# Substitutions in a minibinder against a bacterial acetyltransferase

The starting design is a 70-residue minibinder whose three helices sit against the N-terminal helix and neighbouring loops of a gammaproteobacterial acetyltransferase from the isoleucine patch superfamily. All structures and binding effects here come from computation, not experiment.

Target sequence: MLNKKVLWMFRALLYKSFFGRFGMLSYIGKPLYLLNVKNVFIGSRVRLYPGARIETFDSGTIHIGNNVSVGQCLHIISGVGINVGDDVTVSANVFISDVEHQYEGIGVHIMEQPLTKAEVVVGENSFLGYGCVIRAGTVLGRHCIVGANSVVKGVFPDYCVIAGNPAKIIKQYNAVTNTWDRFKG

Starting binder: MDGLTEKDKEDLREFRRLMKAFFKRFGFKKLPSDEEILILFAEGVRIARKEDPNAQMSPYIAFFFKPYQN

Co-folded model of the target and the binder:
């Protein structure tokens, strides 16, 4: 039986010519959909499991740092800018988008209404739990933990646990005690 | 590339040939450098042989390029 990661590494080598960057020793399982990937910049030692949908449009760019692990079926869409820092872990079925359709025009098909665009930042060494949604304008600090199935929007400080829909801080690291304390708001 | 056998070097030459042929056939202008191809091929050998010390690269090359031939 062939080791699939060798084949995925060969794919990444081939993709190096189509992506804006695809760093060395990275690998990617068979993706489902790629759009405009010349604006996608993937660092070194990045592990992308099968089923990804990776899309950019307009001025959108996607930057993924070094030593990032991505589970199956990532869906990531950029119309302005998404930055995923180094050492991030993205679980399976995560959705990340820096765009949302406006909906306020009565009598207008929603797909014809304008997009709201707001950059997304995922700080280094953060963890995005299975099935979570990172909405336009979200900024996560360093070492943030997003709980499974959470829907996240907003700006969050370093070293917190974020969960729910809408997601809220539920724990924060206390450097004095070296503990992750429940957040009192 | 001190870990590559003579057979591995033959397979690397074939891998490079197939990569160049693919890029020519489909009109792509930017080929990874020979050094980038070598580094990645050598890492592939290491990964394949971690669990099967006798693994050969030719099956991987054949499997990978099969969809793009003929």
């Amino acid at each position: 039986m062939l080791n699939k990661k060798v084949l995925w590494m060969f794919r990444a080598l081939l993709y190096k010519s189509f992506f804006g960057r695809f760093g060395m020793l990275s690998y990617i399982g068979k993706p489902l959909y790629l759009l405009n990937v010349k604006n996608v910049f993937i660092g070194s030692r990045v592990r992308l499991y099968p089923g990804a949908r990776i899309e950019t449009f307009d001025s959108g760019t996607i930057h993924i740092g070094n030593n990032v692990s991505v589970g199956q079926c990532l869906h990531i869409i950029s119309g302005v800018g998404i930055n995923v820092g180094d050492d991030v872990t993205v679980s399976a079925n995560v959705f990340i988008s820096d765009v949302e359709h406006q909906y306020e025009g009565i009598g207008v098909h929603i797909m014809e209404q304008p997009l709201t665009k707001a950059e997304v930042v995922v700080g280094e060494n953060s963890f995005l739990g299975y099935g979570c949604v990172i909405r336009a304008g979200t900024v996560l600090g360093r070492h943030c933990i997003v709980g499974a199935n959470s829907v996240v929007k907003g700006v969050f400080p370093d070293y917190c646990v974020i969960a729910g829909n809408p997601a809220k801080i539920i724990k924060q690291y206390n450097a004095v005690t070296n503990t992750w304390d429940r957040f009192k708001g | 590339m001190d870990g590559l056998t003579e057979k591995d070097k033959e397979d690397l030459r074939e891998f490079r040939r197939l990569m160049k042929a693919f890029f020519k056939r489909f009109g792509f202008k930017k080929l990874p450098s020979d050094e980038e191809i070598l580094i990645l091929f050598a890492e592939g050998v290491r990964i394949a042989r971690k669990e099967d010390p006798n693994a050969q690269m030719s099956p991987y090359i054949a499997f990978f390029f099969k969809p793009y031939q003929n």

From binder helix 1, F15, M19, F22 and F23 cover the target's F10, L13, L14 and S17, and the following loop reaches target F18. Binder helix 2 lies along target V6, M9, L13, M24 and L25, and its E36 forms a salt bridge with target K16. From helix 3, Y60, F63 and F64 meet the target between L2 and L14.

Each mutant is built on the current lead, the best design so far, and compared with it. Substitutions always refer to the binder.

## F22V

F22, in helix 1, rests against target L14. The prediction for F22V on the target: probable improvement. This mutant becomes the lead.

Valine only grazes L14, while binder Y68 now contacts that leucine. Removing the ring may let neighbouring side chains settle more comfortably.

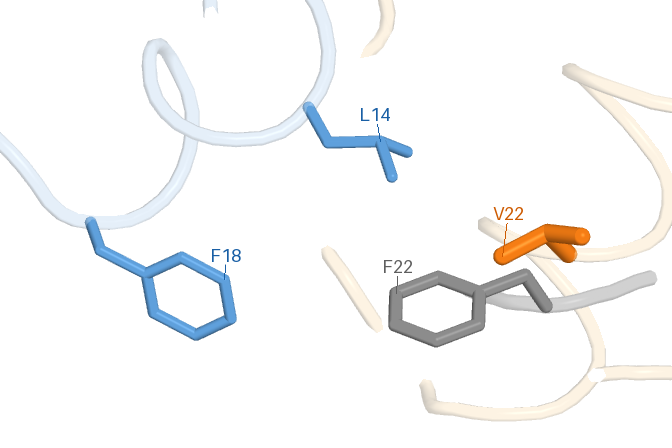
F22V beside target L14 and F18, with the old side chain gray, the new one orange and target residues blue. Dashes in these pictures mark polar contacts in a single prediction; the text counts only contacts that most of the models share.

## K30L and F64I

Binder loop residue K30 touches target K16 and S17, and F64 in helix 3 lies against target F10, R11 and L14. When you put K30L and F64I into the binder, predicted affinity falls sharply. The lead is unchanged.

The mutant has no reliable bound structure. Isoleucine may cover less of the target helix than a flat ring does, but either substitution could be responsible.

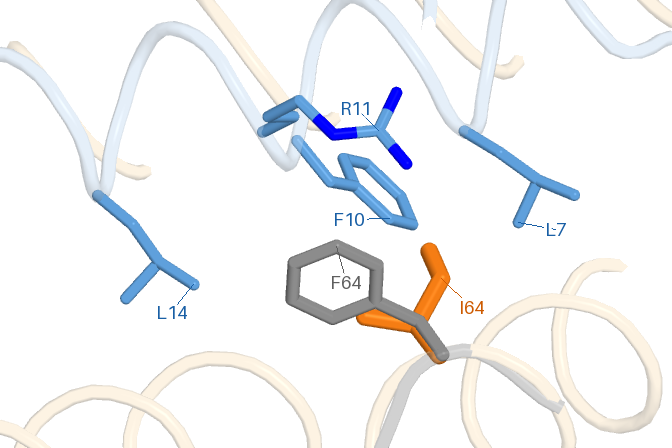
F64I overlaid on the earlier design's pose, with target L7, F10, R11 and L14.

## Y60D

Y60, in helix 3, contacts target L2, N3, V6 and L7 and hydrogen-bonds to the N3 backbone. Following Y60D, modelled binding is greatly reduced, so tyrosine stays.

No convincing placement emerges. Aspartate probably cannot reach the same backbone partner, and it puts a charge where the ring covered nonpolar side chains.

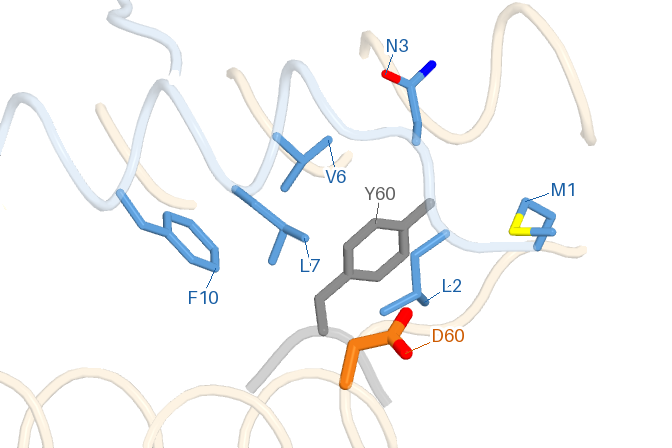
Y60D overlaid on the earlier design's pose, near target L2, N3, V6 and L7.

## F26L and F63E

F26, in helix 1, makes no consistent target contact, while F63 in helix 3 touches target L2 and L7. The F26L/F63E mutant is predicted to be a much improved binder, and both substitutions are carried forward.

Binder L26 still has no lasting contact, E63 touches the same two leucines, and binder K30 loses its contact with target S17. Glutamate can pack through its methylene groups while leaving its charge in water. The contacts do not explain so large a gain, however, and neither substitution can be credited alone.

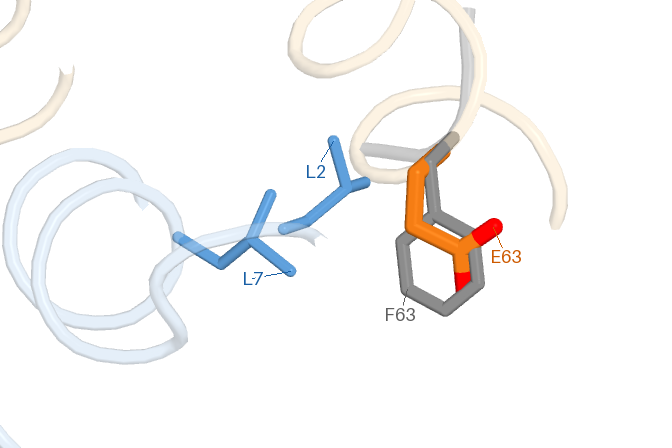
F63E beside target L2 and L7.

## F15I and E43R

F15, in helix 1, meets target F10 and L13. E43, in helix 2, lies against target M9 and L25. Grafting F15I and E43R onto the current lead is expected to loosen its grip severely, and neither is kept.

The bound arrangement is uncertain. Lost aromatic packing and the charge reversal are both plausible causes, and this pair cannot separate them.

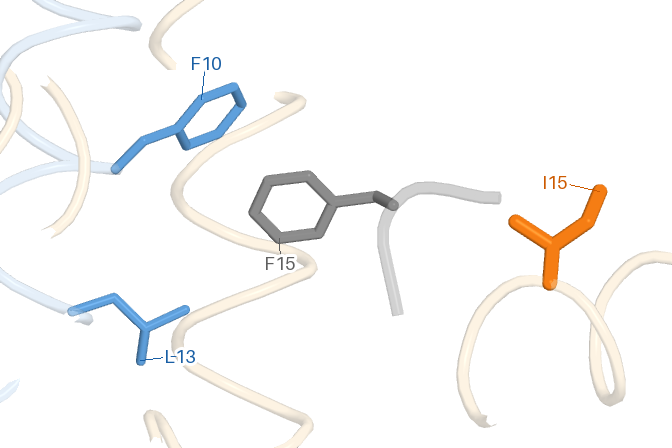
F15I overlaid on the earlier design's pose, with target F10 and L13.

## I47E and Y60V

I47, in helix 2, touches target V6, while binder Y60 holds target L2, N3, V6 and L7. Binding is computed for I47E with Y60V, and the pair hurts it. The lead stands.

V60 keeps the three nonpolar partners but loses target N3. Binder E47 makes a backbone hydrogen bond with N3 and touches target K5, V6 and M9, while binder F64 trades target L14 for L7. These new contacts may fall short of replacing the tyrosine, though E47 could carry its own cost.

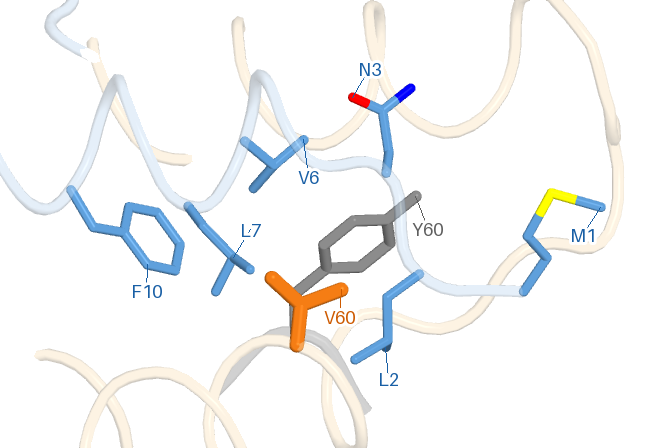
Y60V among target L2, N3, V6, L7 and F10.

## E63D and F64Y

In helix 3, E63 touches target L2 and L7, and its neighbour F64 covers target F10, R11 and L14. The prediction for E63D with F64Y on the target: probable impairment, and a large one. Both are set aside.

There is no dependable complex to inspect. Aspartate offers one less methylene for packing, and tyrosine adds a hydroxyl that may be costly to bury. Either could matter, conservative as both look.

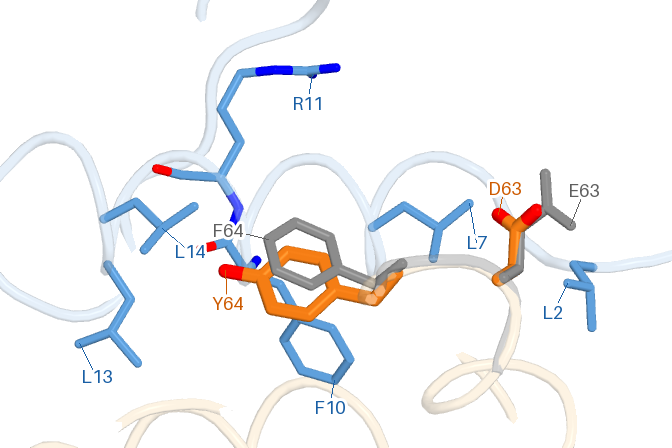
E63D and F64Y overlaid on the earlier design's pose, near target L2, L7, F10, R11 and L14.

## Y60R and F64L

The rings of binder Y60 and F64 together span the target from L2 to L14. When you put Y60R and F64L into the binder, computed affinity drops steeply. The lead keeps both rings.

The mutant cannot be placed with confidence. Losing two broad packing surfaces while adding a charge is a likely cause, but each substitution's share is unknown.

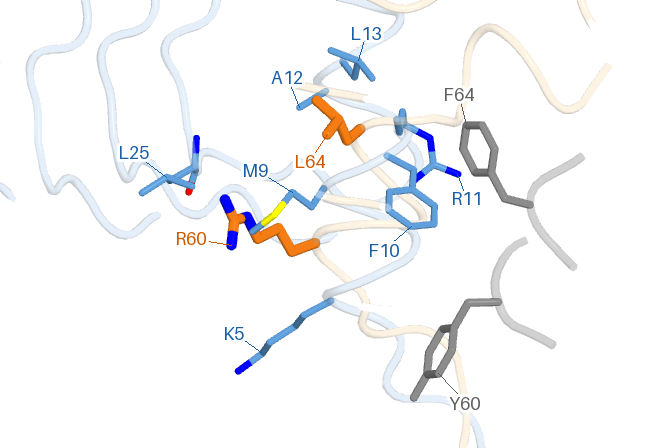
Y60R and F64L overlaid on the earlier design's pose, with target residues including M9, F10, R11 and L13.

## L40V

L40, in helix 2, contacts target M9, F10, L13 and M24 in the current lead. Following L40V, predicted binding is enhanced, and the mutant takes over as lead.

Valine keeps the first three partners and gives up M24, while binder F28 gains target L14. The shorter side chain may let the nearby loop sit closer to the target.

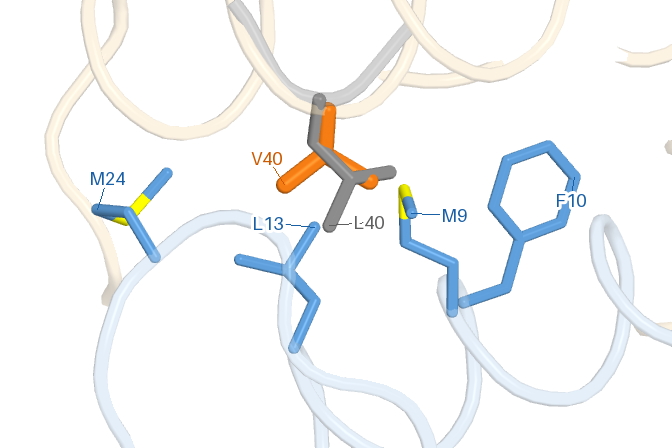
L40V with target M9, F10, L13 and M24.

## G44A

G44, in helix 2, only brushes target V6. The G44A mutant is modelled as a binder roughly equivalent to the current lead, and it is not adopted.

Alanine contacts target V6 and F10, and binder I47 gains target M9, but binder V40 loses target F10. The methyl group seems to redistribute packing without improving it.

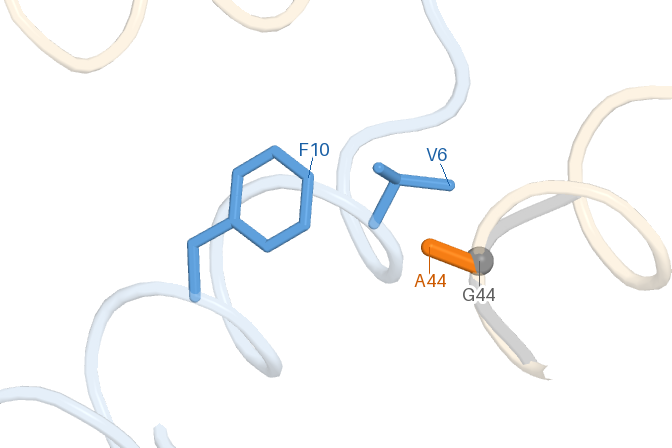
G44A beside target V6 and F10.

## F28L and G44A

Binder loop residue F28 lies against target L14, S17 and F18, while binder G44 sits just within reach of target V6. Grafting F28L and G44A onto the current lead leaves its predicted grip about the same. Neither is carried forward.

L28 retains only target S17, and A44 brings the same contact changes as before. Since G44A alone is neutral, the ring at position 28 appears dispensable, at least alongside alanine.

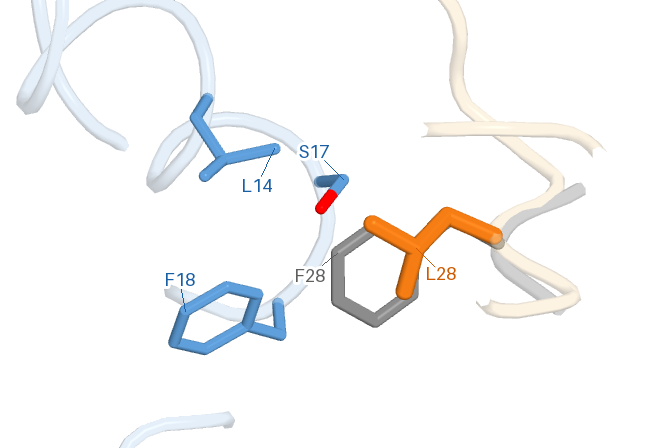
F28L with target L14, S17 and F18.

## E36Q

E36, in helix 2, forms the salt bridge with target K16 and touches target M24. Binding is computed for E36Q, which hurts it badly. Glutamate stays.

No trustworthy bound structure results. Glutamine is nearly the same size but uncharged, so the lost pairing with target K16 is the likely cause.

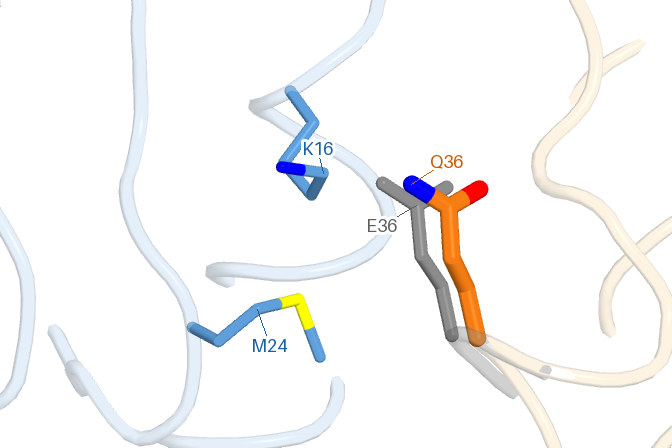
E36Q overlaid on the earlier design's pose, with target K16 and M24.

## Y60K

Binder Y60 rests on target L2, V6 and L7 and bonds to the backbone of target N3. The prediction for Y60K on the target: probable severe impairment. The lead is retained.

The model finds no settled placement. Lysine's flexible, charged chain is presumably a poor substitute for a ring and hydroxyl, in keeping with the other mutants that remove this tyrosine.

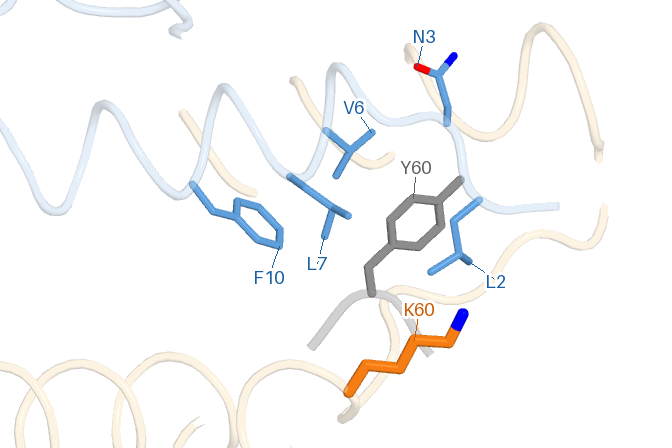
Y60K overlaid on the earlier design's pose, with target L2, N3, V6, L7 and F10.

## V22W

V22, in helix 1, makes only glancing contact with target L14. When you put V22W into the binder, expected affinity falls, so valine remains.

Tryptophan restores full contact with L14, much like the original phenylalanine. Both aromatics fare worse than valine, which suggests that bulk here costs more than the contact returns.

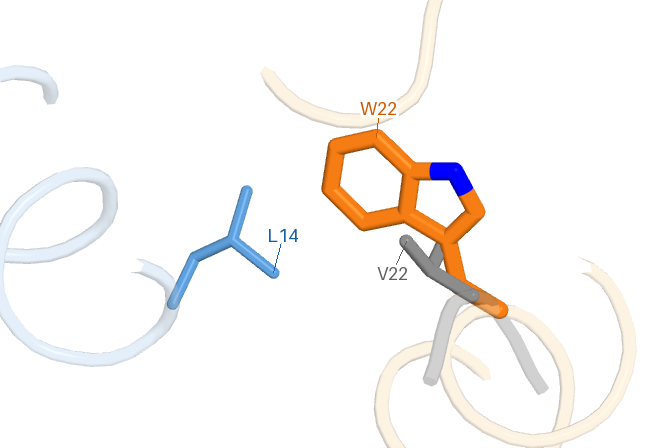
V22W beside target L14.

## E63Q

E63, in helix 3, lies against target L2 and L7. Following E63Q, modelled binding is essentially unaltered, and the lead keeps glutamate.

Glutamine touches the same leucines, so the charge seems unimportant here. Compare position 36, where the same substitution removes a salt bridge.

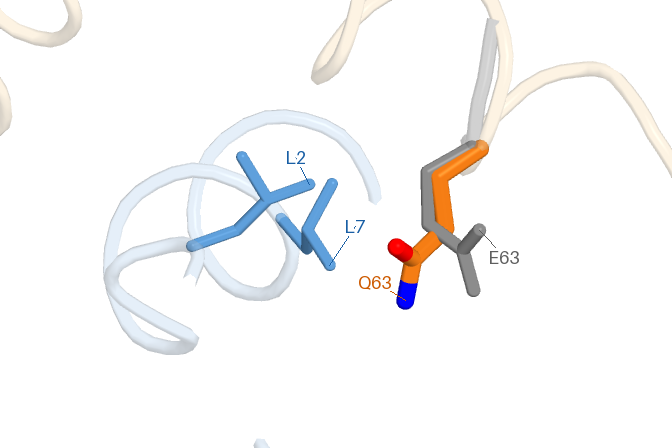
E63Q beside target L2 and L7.

## F23W

F23, in helix 1, contacts target L14 and S17. The F23W mutant is predicted to bind about as well as the current lead, which stays in place.

Tryptophan keeps L14 and hydrogen-bonds to S17. Binder P32 gains target K16, while binder F28 loses target L14, so the gains and losses may cancel.

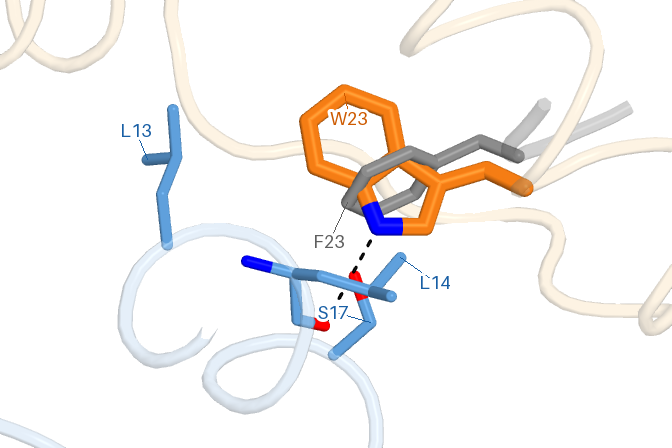
F23W with target L13, L14 and S17.

## The final design

The best design carries F22V, F26L, L40V and F63E. It is predicted to bind far better than the start, with a confidently modelled interface.

Final binder: MDGLTEKDKEDLREFRRLMKAVFKRLGFKKLPSDEEILIVFAEGVRIARKEDPNAQMSPYIAEFFKPYQN

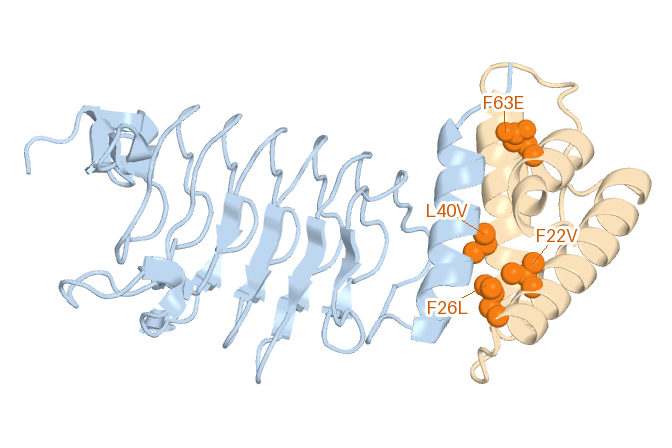
The final complex, with the target pale blue, the binder pale orange and side chains that differ from the start as orange spheres.

## What this target wants from a binder

The predictions favor a mostly nonpolar face along the target's N-terminal helix, with two well-supported anchors. One is tyrosine at binder position 60, covering target L2, V6 and L7 and bonding to the N3 backbone. The other is a negative charge at binder position 36, opposite target K16. Binder F15, E43 and F64 also look worth keeping, although that evidence comes only from paired substitutions.

At binder positions 22 and 40, compact valine is favored over the larger residues tried. Leucine at 26 and glutamate at 63 are favored as a pair, and glutamine serves about equally at 63. Tryptophan at 23 is tolerated, as is alanine at 44, with or without leucine at 28.

The predictions argue against putting a charge at 60, neutralizing 36 or placing a bulky ring at 22. They also caution against choosing a side chain merely because it touches more of the target.